# Side-chain preferences of a minibinder against a Rhodospirillales PAS domain-containing protein

The binder covers a largely hydrophobic surface on a PAS domain-containing protein from Rhodospirillales, where short helices and loops meet strands and charged side chains line the rim.

Target sequence: MVMAALEGIPDEVCTEVSFFCDYWQRLKGEAFLPSCATLDPLDFFVYLSRVFIAEGRTVDDLRIRLAGTTYRELYGFEITAKRIAELIPFEKRQDLLSSYARCLEEKKPVYEVSTMTWRERGSEVTYERILLPFGSAEQGVERILGFAQFYDSDGRKLFS

Starting minibinder, 92 residues: MSEEEREREEFKEELEDEIEEVLEEFKKKGLITEKRKKRILAQVYRGDIDYEQAIEILELILFQDEGEDEGDPELEERLKEFIEIFYERRYR

Co-folded model of the target and the binder:
């Protein structure tokens, strides 16, 4: 089955990111934005460890409300309740916070490839991430669901 | 059966009893139906869903409930108790 391409999303992304883009489009349907109430964890439970949900209406207000276990492994602590800005190293904040800002302002999925430190290993990993906005016409974006696929230095998939 | 195998089997049975109890609490509060409770239990029993995934499913269900209305502090606490049991005892 072929879904319409999303603006700003590359033609080739990993299977998992493609799934979440299609899933978001199906949940949205004709609505202005999909609501988090429409999420069904049984639809994507195999990916839950690599999912997070942030809540907030501005970049400064964004805070992790729920995070899969992969993020505890990568950061070395539980990230729930932390502000997104606290989790991004200072040198990467301009670029990474702009992705969240675009998601909030444009109310569309945002795709990004970047890196982060795997704290317990002391090594850098590459990730391919999709940010999906949720909310309503009345409130705008109130939540962002993020999913990331991680790769080691050899390009091998991690945590899958 | 060795003593180590006996202890692992007892821990496994304890986790099965605990997750069933947590799911029953969610059902009593109206967050899941009896049908959905049974589906989740069956998938955990078969090994299609592990306990970390089950915890993540339940956390999302609580988030969905809290995000639209008042949360349920009792369910939050009950789930935290299960999480503590799971992580404190999984390597016995």

The binder's third helix lies across target P41, F44, F45, L48 and L66 and reaches target I53, R65 and R143, while its second helix approaches target D40. All structures and outcomes here are computed, with each mutation's effect judged from how a predictive model rates the interface, and nothing is measured. Mutations always refer to the binder, and each mutant is compared with the working design, the best one up to that point.

## The third helix and the loop before it

The first mutant is L60F/I61Y/D72A/R90K. Binder L60 rests against target P41, F44 and L66, binder I61 only grazes target P41, and the other two positions have no steady target contact. The combination is predicted to be helpful and becomes the working design. Binder F60 keeps the leucine's partners and adds target L39, L48 and I53, while binder Y61 lies against target P41 and hydrogen-bonds to target D40. Fuller filling of the hydrophobic hollow and a polar link at its rim probably contribute, although no single mutation can be credited.

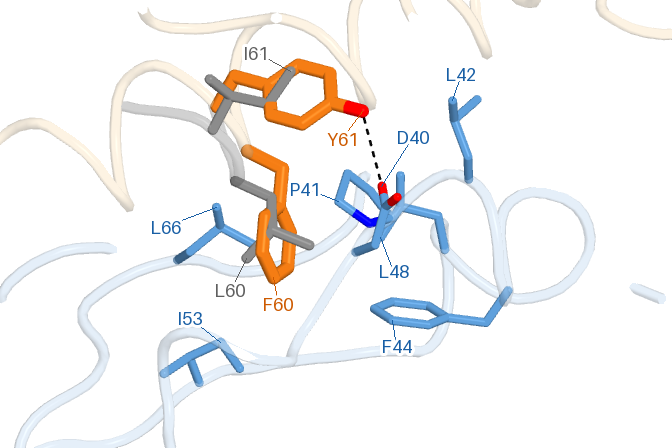
L60F and I61Y, with old side chains in gray, new ones in orange, and target D40, P41, L42, F44, L48, I53 and L66 in blue. Dashes in these pictures mark polar contacts in a single prediction; some don't hold up in repeat predictions, and the text doesn't count them.

F63L replaces a ring that contacts target I53, R65, L66 and R143. Predicted binding is weaker, so the phenylalanine stays. The leucine reaches the same residues and adds a backbone hydrogen bond to target R143, but binder E56 loses its hydrogen bond to the target T69 side chain, and binder E66 its salt bridge with target R65. Leucine may seat the helix differently, though the local contacts do not explain the loss.

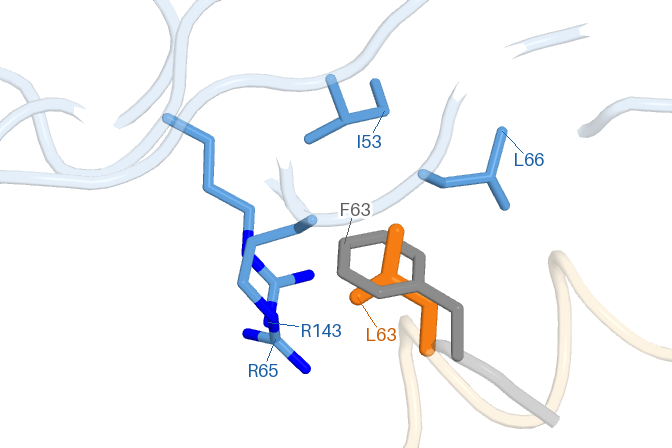
F63L beside target I53, R65, L66 and R143.

I49M alters a loop residue that leans on target F45. The result is a predicted gain, and the mutation is carried forward. Methionine touches the same ring, which binder Q43 now also reaches, while binder I57 loses contact with target L42. A flexible, unbranched side chain may fit the aromatic surface more comfortably.

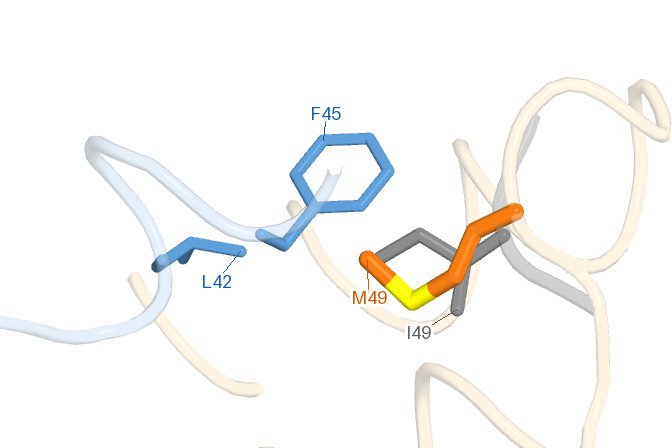
I49M near target L42 and F45.

F60I removes the ring lying among target P41, F44, L48, I53 and L66. It is predicted to be harmful and is dropped. Isoleucine no longer reaches target F44 or I53, and binder Y61 and F63 also lose some hydrophobic contact. In this background, the smaller side chain probably leaves the hollow underfilled.

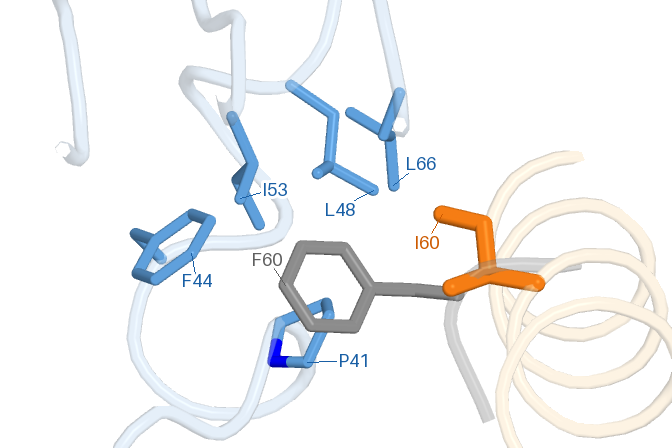
F60I among target P41, F44, L48, I53 and L66.

## The fourth and second helices

Y91N changes a fourth-helix residue with no steady target contact. Predicted binding is about the same, and the mutation is not kept. The asparagine likewise stays clear of the target.

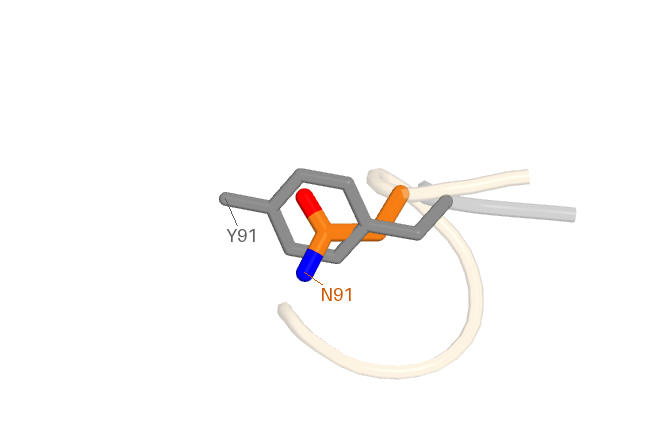
Y91N, with no target residue near enough to draw.

In Q43M, the original glutamine of the second helix lies against target F45. The change is predicted to be harmless but brings no advantage, so Q43 remains. Methionine touches target L42 as well as F45, suggesting that extra hydrophobic contact at this edge adds little.

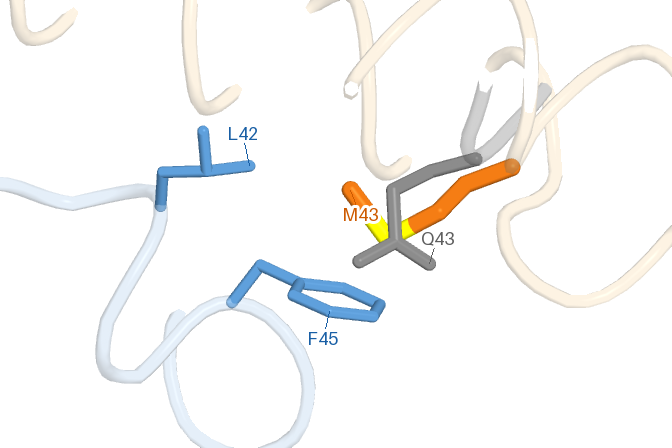
Q43M next to target L42 and F45.

## The central hollow and its polar rim

R39A/Q53M/F60Y/E66L spans the interface. Beforehand, binder R39 touches target L42, binder Q53 touches target F45, binder F60 fills the hollow, and binder E66 pairs with target R65. Predicted binding hardly moves, and the working design stands. Binder Y60 hydrogen-bonds to target R143 but gives up target F44 and L48, the latter now contacted by binder M53. The alanine scarcely reaches the target, and the salt bridge is gone. Gains and losses may cancel, but that bridge appears dispensable here.

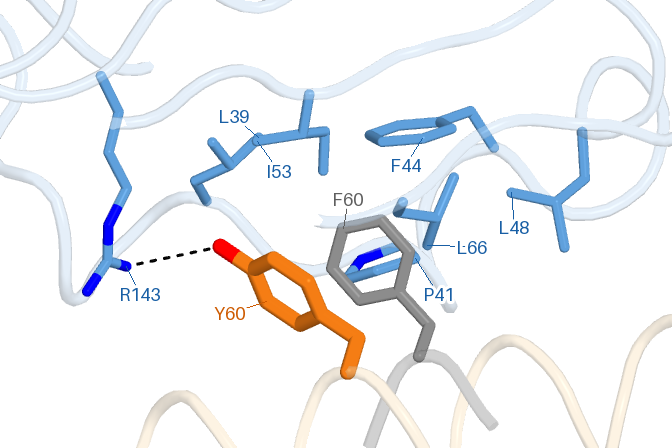
F60Y with target L39, P41, F44, L48, I53, L66 and R143.

R36N/R39L/F60V/F63I replaces both phenylalanines of the third helix, along with two arginines that touch target L42, of which binder R36 also forms a salt bridge with target D40. The set is predicted to be neutral and is not adopted. Binder N36 keeps only target L42, binder L39 has no steady contact, and binder V60 keeps only target P41 and L66. Binder I63 retains the ring's partners and adds a backbone hydrogen bond to target R143.

Elsewhere, binder E66 gains a salt bridge with target R143, and binder Q64 bonds to the backbone of target C36. These links may compensate, but the contacts do not fully explain why valine is tolerated at position 60 when isoleucine alone is not.

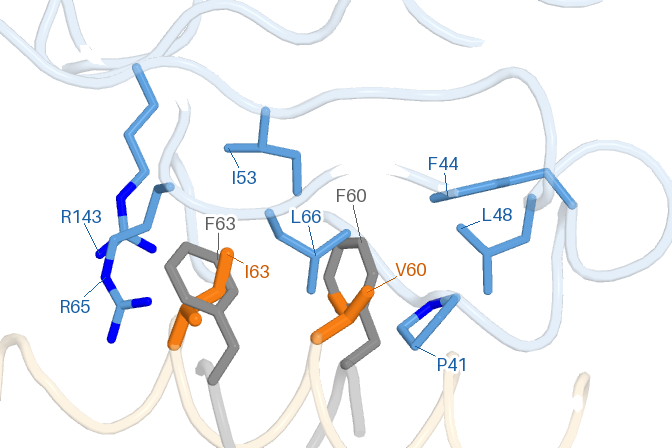
F63I and F60V with target P41, F44, L48, I53, R65, L66 and R143.

E56Q removes the charge from a residue that touches target L48 and S49 and hydrogen-bonds to the backbone and side chain of target T69. No clear change in binding is predicted, and E56 is retained. The glutamine contacts only target L48, so the hydrogen bonds seem to contribute little, perhaps because water competes for them.

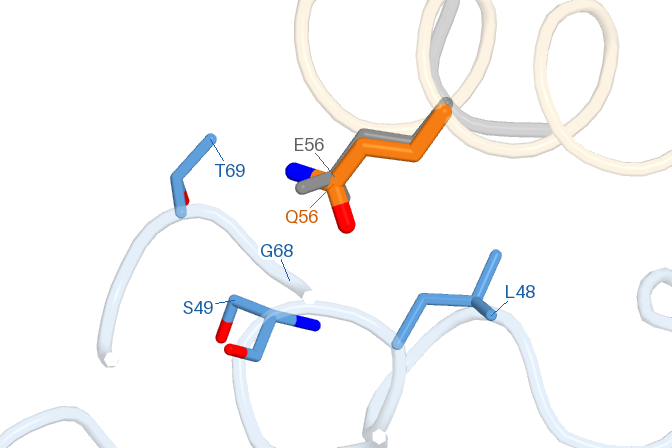
E56Q near target L48, S49, G68 and T69.

D48S/F63Y combines a change to a loop residue that brushes target F45 with a hydroxyl on the ring facing target I53, R65, L66 and R143. The pair is predicted to be harmless, without a gain, and is set aside. The serine remains marginal, while the tyrosine keeps the ring's contacts and hydrogen-bonds to target E55 and R143. Those bonds may only repay the cost of stripping water from the polar groups.

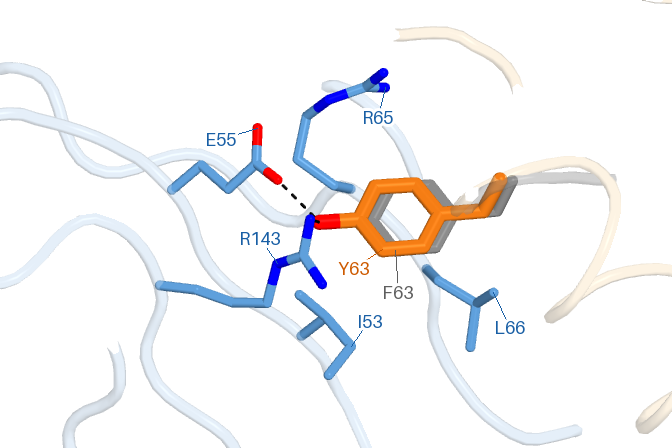
F63Y beside target I53, E55, R65, L66 and R143.

In I40M/E56I, binder I40 starts against target L42, and binder E56 against target L48, S49 and T69. Predicted binding is essentially unchanged, and neither mutation is kept. The methionine preserves the contact with target L42, while the isoleucine trades hydrogen bonds for hydrophobic contact with target L48 and L66. Position 56 again appears permissive.

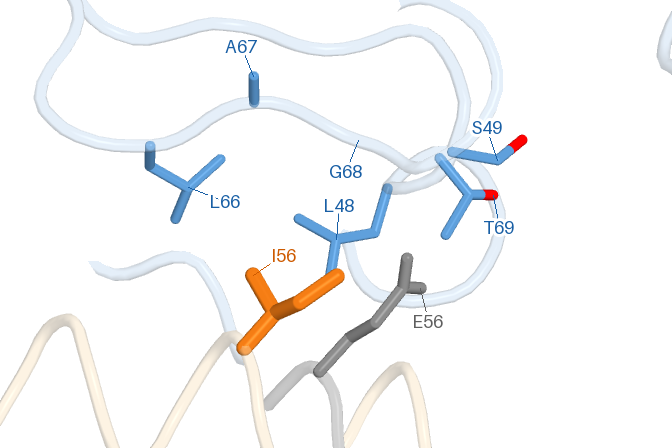
E56I with target L48, S49, L66, A67, G68 and T69.

## Around target D40, L42 and F45

M49G/E66Q alters the loop residue resting on target F45 and the glutamate paired with target R65. A predicted loss follows, and the mutant is rejected. Neither new residue contacts the target steadily. Because an earlier mutant tolerates losing the salt bridge, the glycine is the likelier cause, removing packing and perhaps loosening the loop, but the two are not tested separately.

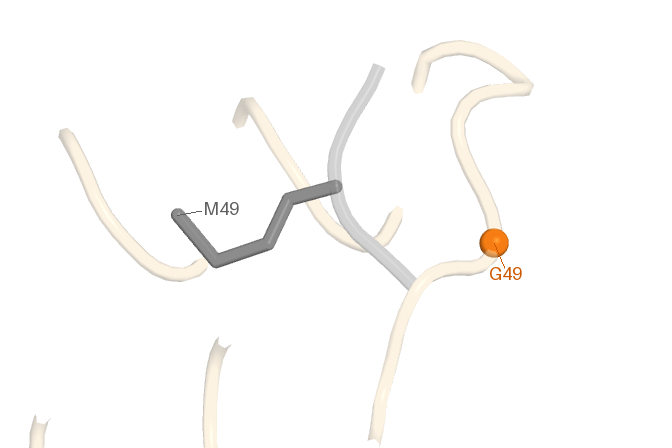
M49G, with the old binder laid onto the new pose and no target residue close enough to draw.

R36L replaces the arginine that pairs with target D40 and touches target L42. The mutation is predicted to be harmful, so R36 stays. Leucine keeps the hydrophobic contact but cannot form the salt bridge. Binder I40 also leaves target L42, and binder Q64 loses its hydrogen bond to the backbone of target L39. Since asparagine is tolerated in a combined mutant, the problem may be a nonpolar group beside the aspartate as much as the missing charge.

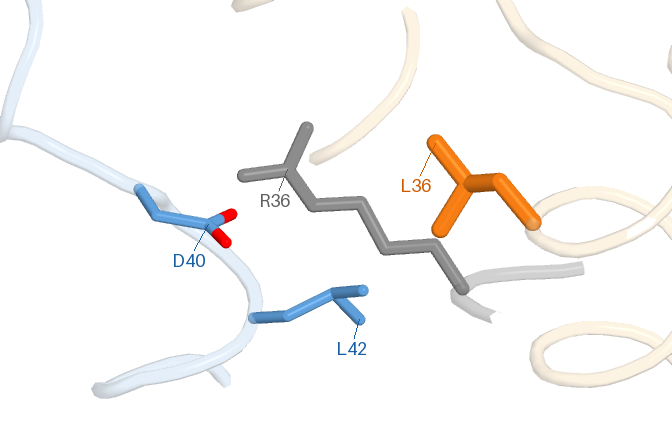
R36L near target D40 and L42.

R39T/I57V shortens binder R39, which touches target L42, and binder I57, which touches target F45. Predicted binding is stronger, and this becomes the working design. The threonine barely reaches target L42, while the valine now sits against target P41 and L42. Binder E56 gains a hydrogen bond to the backbone of target S49, and binder F63 reaches target C36. Smaller side chains may let the helices settle more snugly, though either mutation could be responsible.

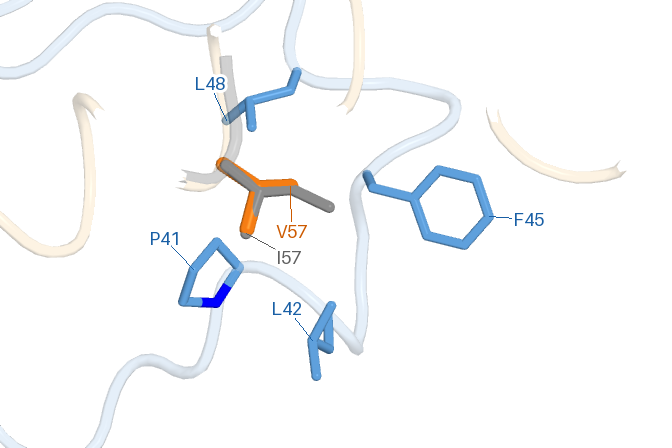
I57V among target P41, L42, F45 and L48.

## The strand side and the outer helices

F63I is now tested alone, replacing a ring that contacts target C36, I53, R65, L66 and R143. It is predicted to be neutral and is not carried forward. Isoleucine keeps target I53, R65 and L66, loses target C36, and hydrogen-bonds to target R143 through its backbone. A ring therefore seems unnecessary, although the contacts do not show why isoleucine is tolerated when leucine, in an earlier background, is not.

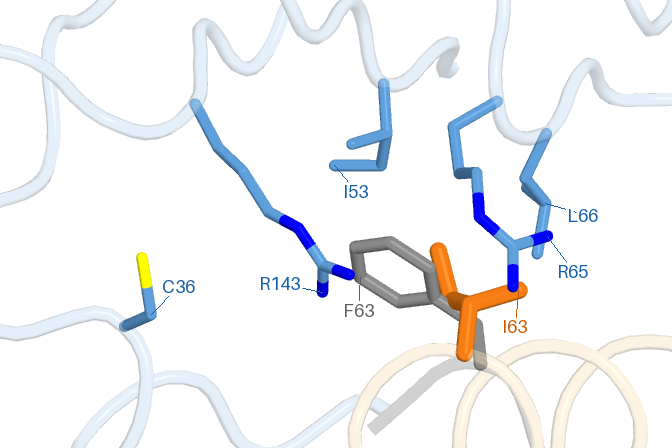
F63I with target C36, I53, R65, L66 and R143.

E18K reverses a charge on the first helix, where the glutamate has no steady target contact. Binding is predicted to stay level, and E18 remains. The lysine finds no partner on the target either.

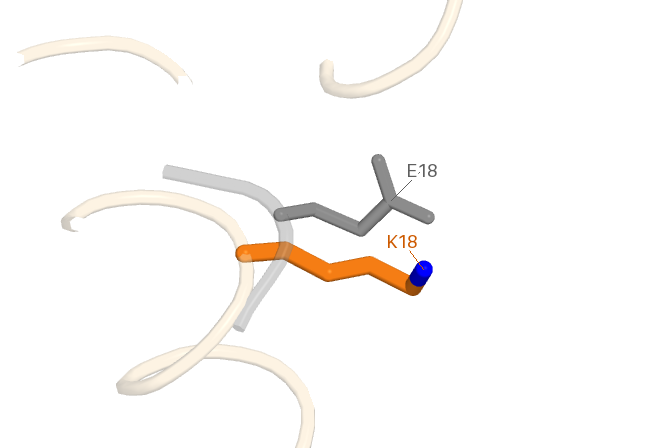
E18K, with no target residue close enough to draw.

Y91N returns in the current background, where the tyrosine still lacks steady target contact. The change is again predicted to be harmless and is not kept. The asparagine also lies outside the interface.

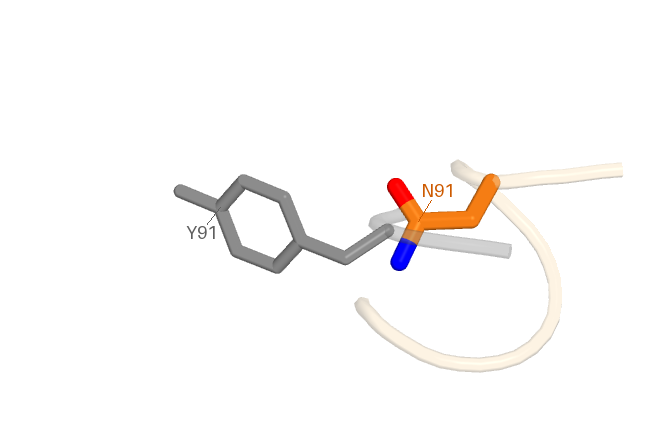
Y91N in the current working design, with no target residue nearby to draw.

## What the predictions favor

The best design carries R39T/I49M/I57V/L60F/I61Y/D72A/R90K. Its predicted binding is far stronger than that of the starting design, and its interface is modelled with confidence.

Final sequence: MSEEEREREEFKEELEDEIEEVLEEFKKKGLITEKRKKTILAQVYRGDMDYEQAIEVLEFYLFQDEGEDEGAPELEERLKEFIEIFYERKYR

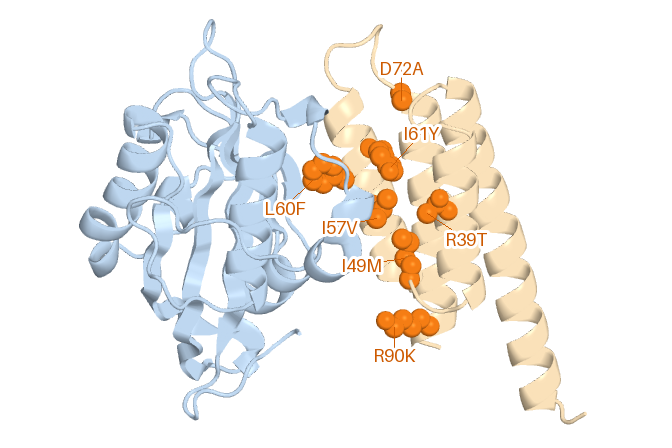
The final complex, with the target in pale blue, the binder in pale orange, and side chains that differ from the start as orange spheres.

The predictions favor a hydrophobic center with a polar rim. At binder position 60, phenylalanine fills the hollow formed by target P41, F44, L48, I53 and L66. Binder position 49 favors methionine against target F45, and position 63 takes phenylalanine, isoleucine or, in a paired mutant, tyrosine against the target's strands. Target D40 is well served by binder R36 and Y61. Small residues at binder positions 39 and 57 are favored as a pair, and the evidence for Y61 also comes only from a combination.

The changes to avoid are leucine at binder position 36 or 63, isoleucine at 60, and glycine at 49 together with glutamine at 66. Binder positions 18, 43, 56 and 91 tolerate the substitutions tried, and extra contacts or hydrogen bonds at the rim do not reliably bring a predicted gain.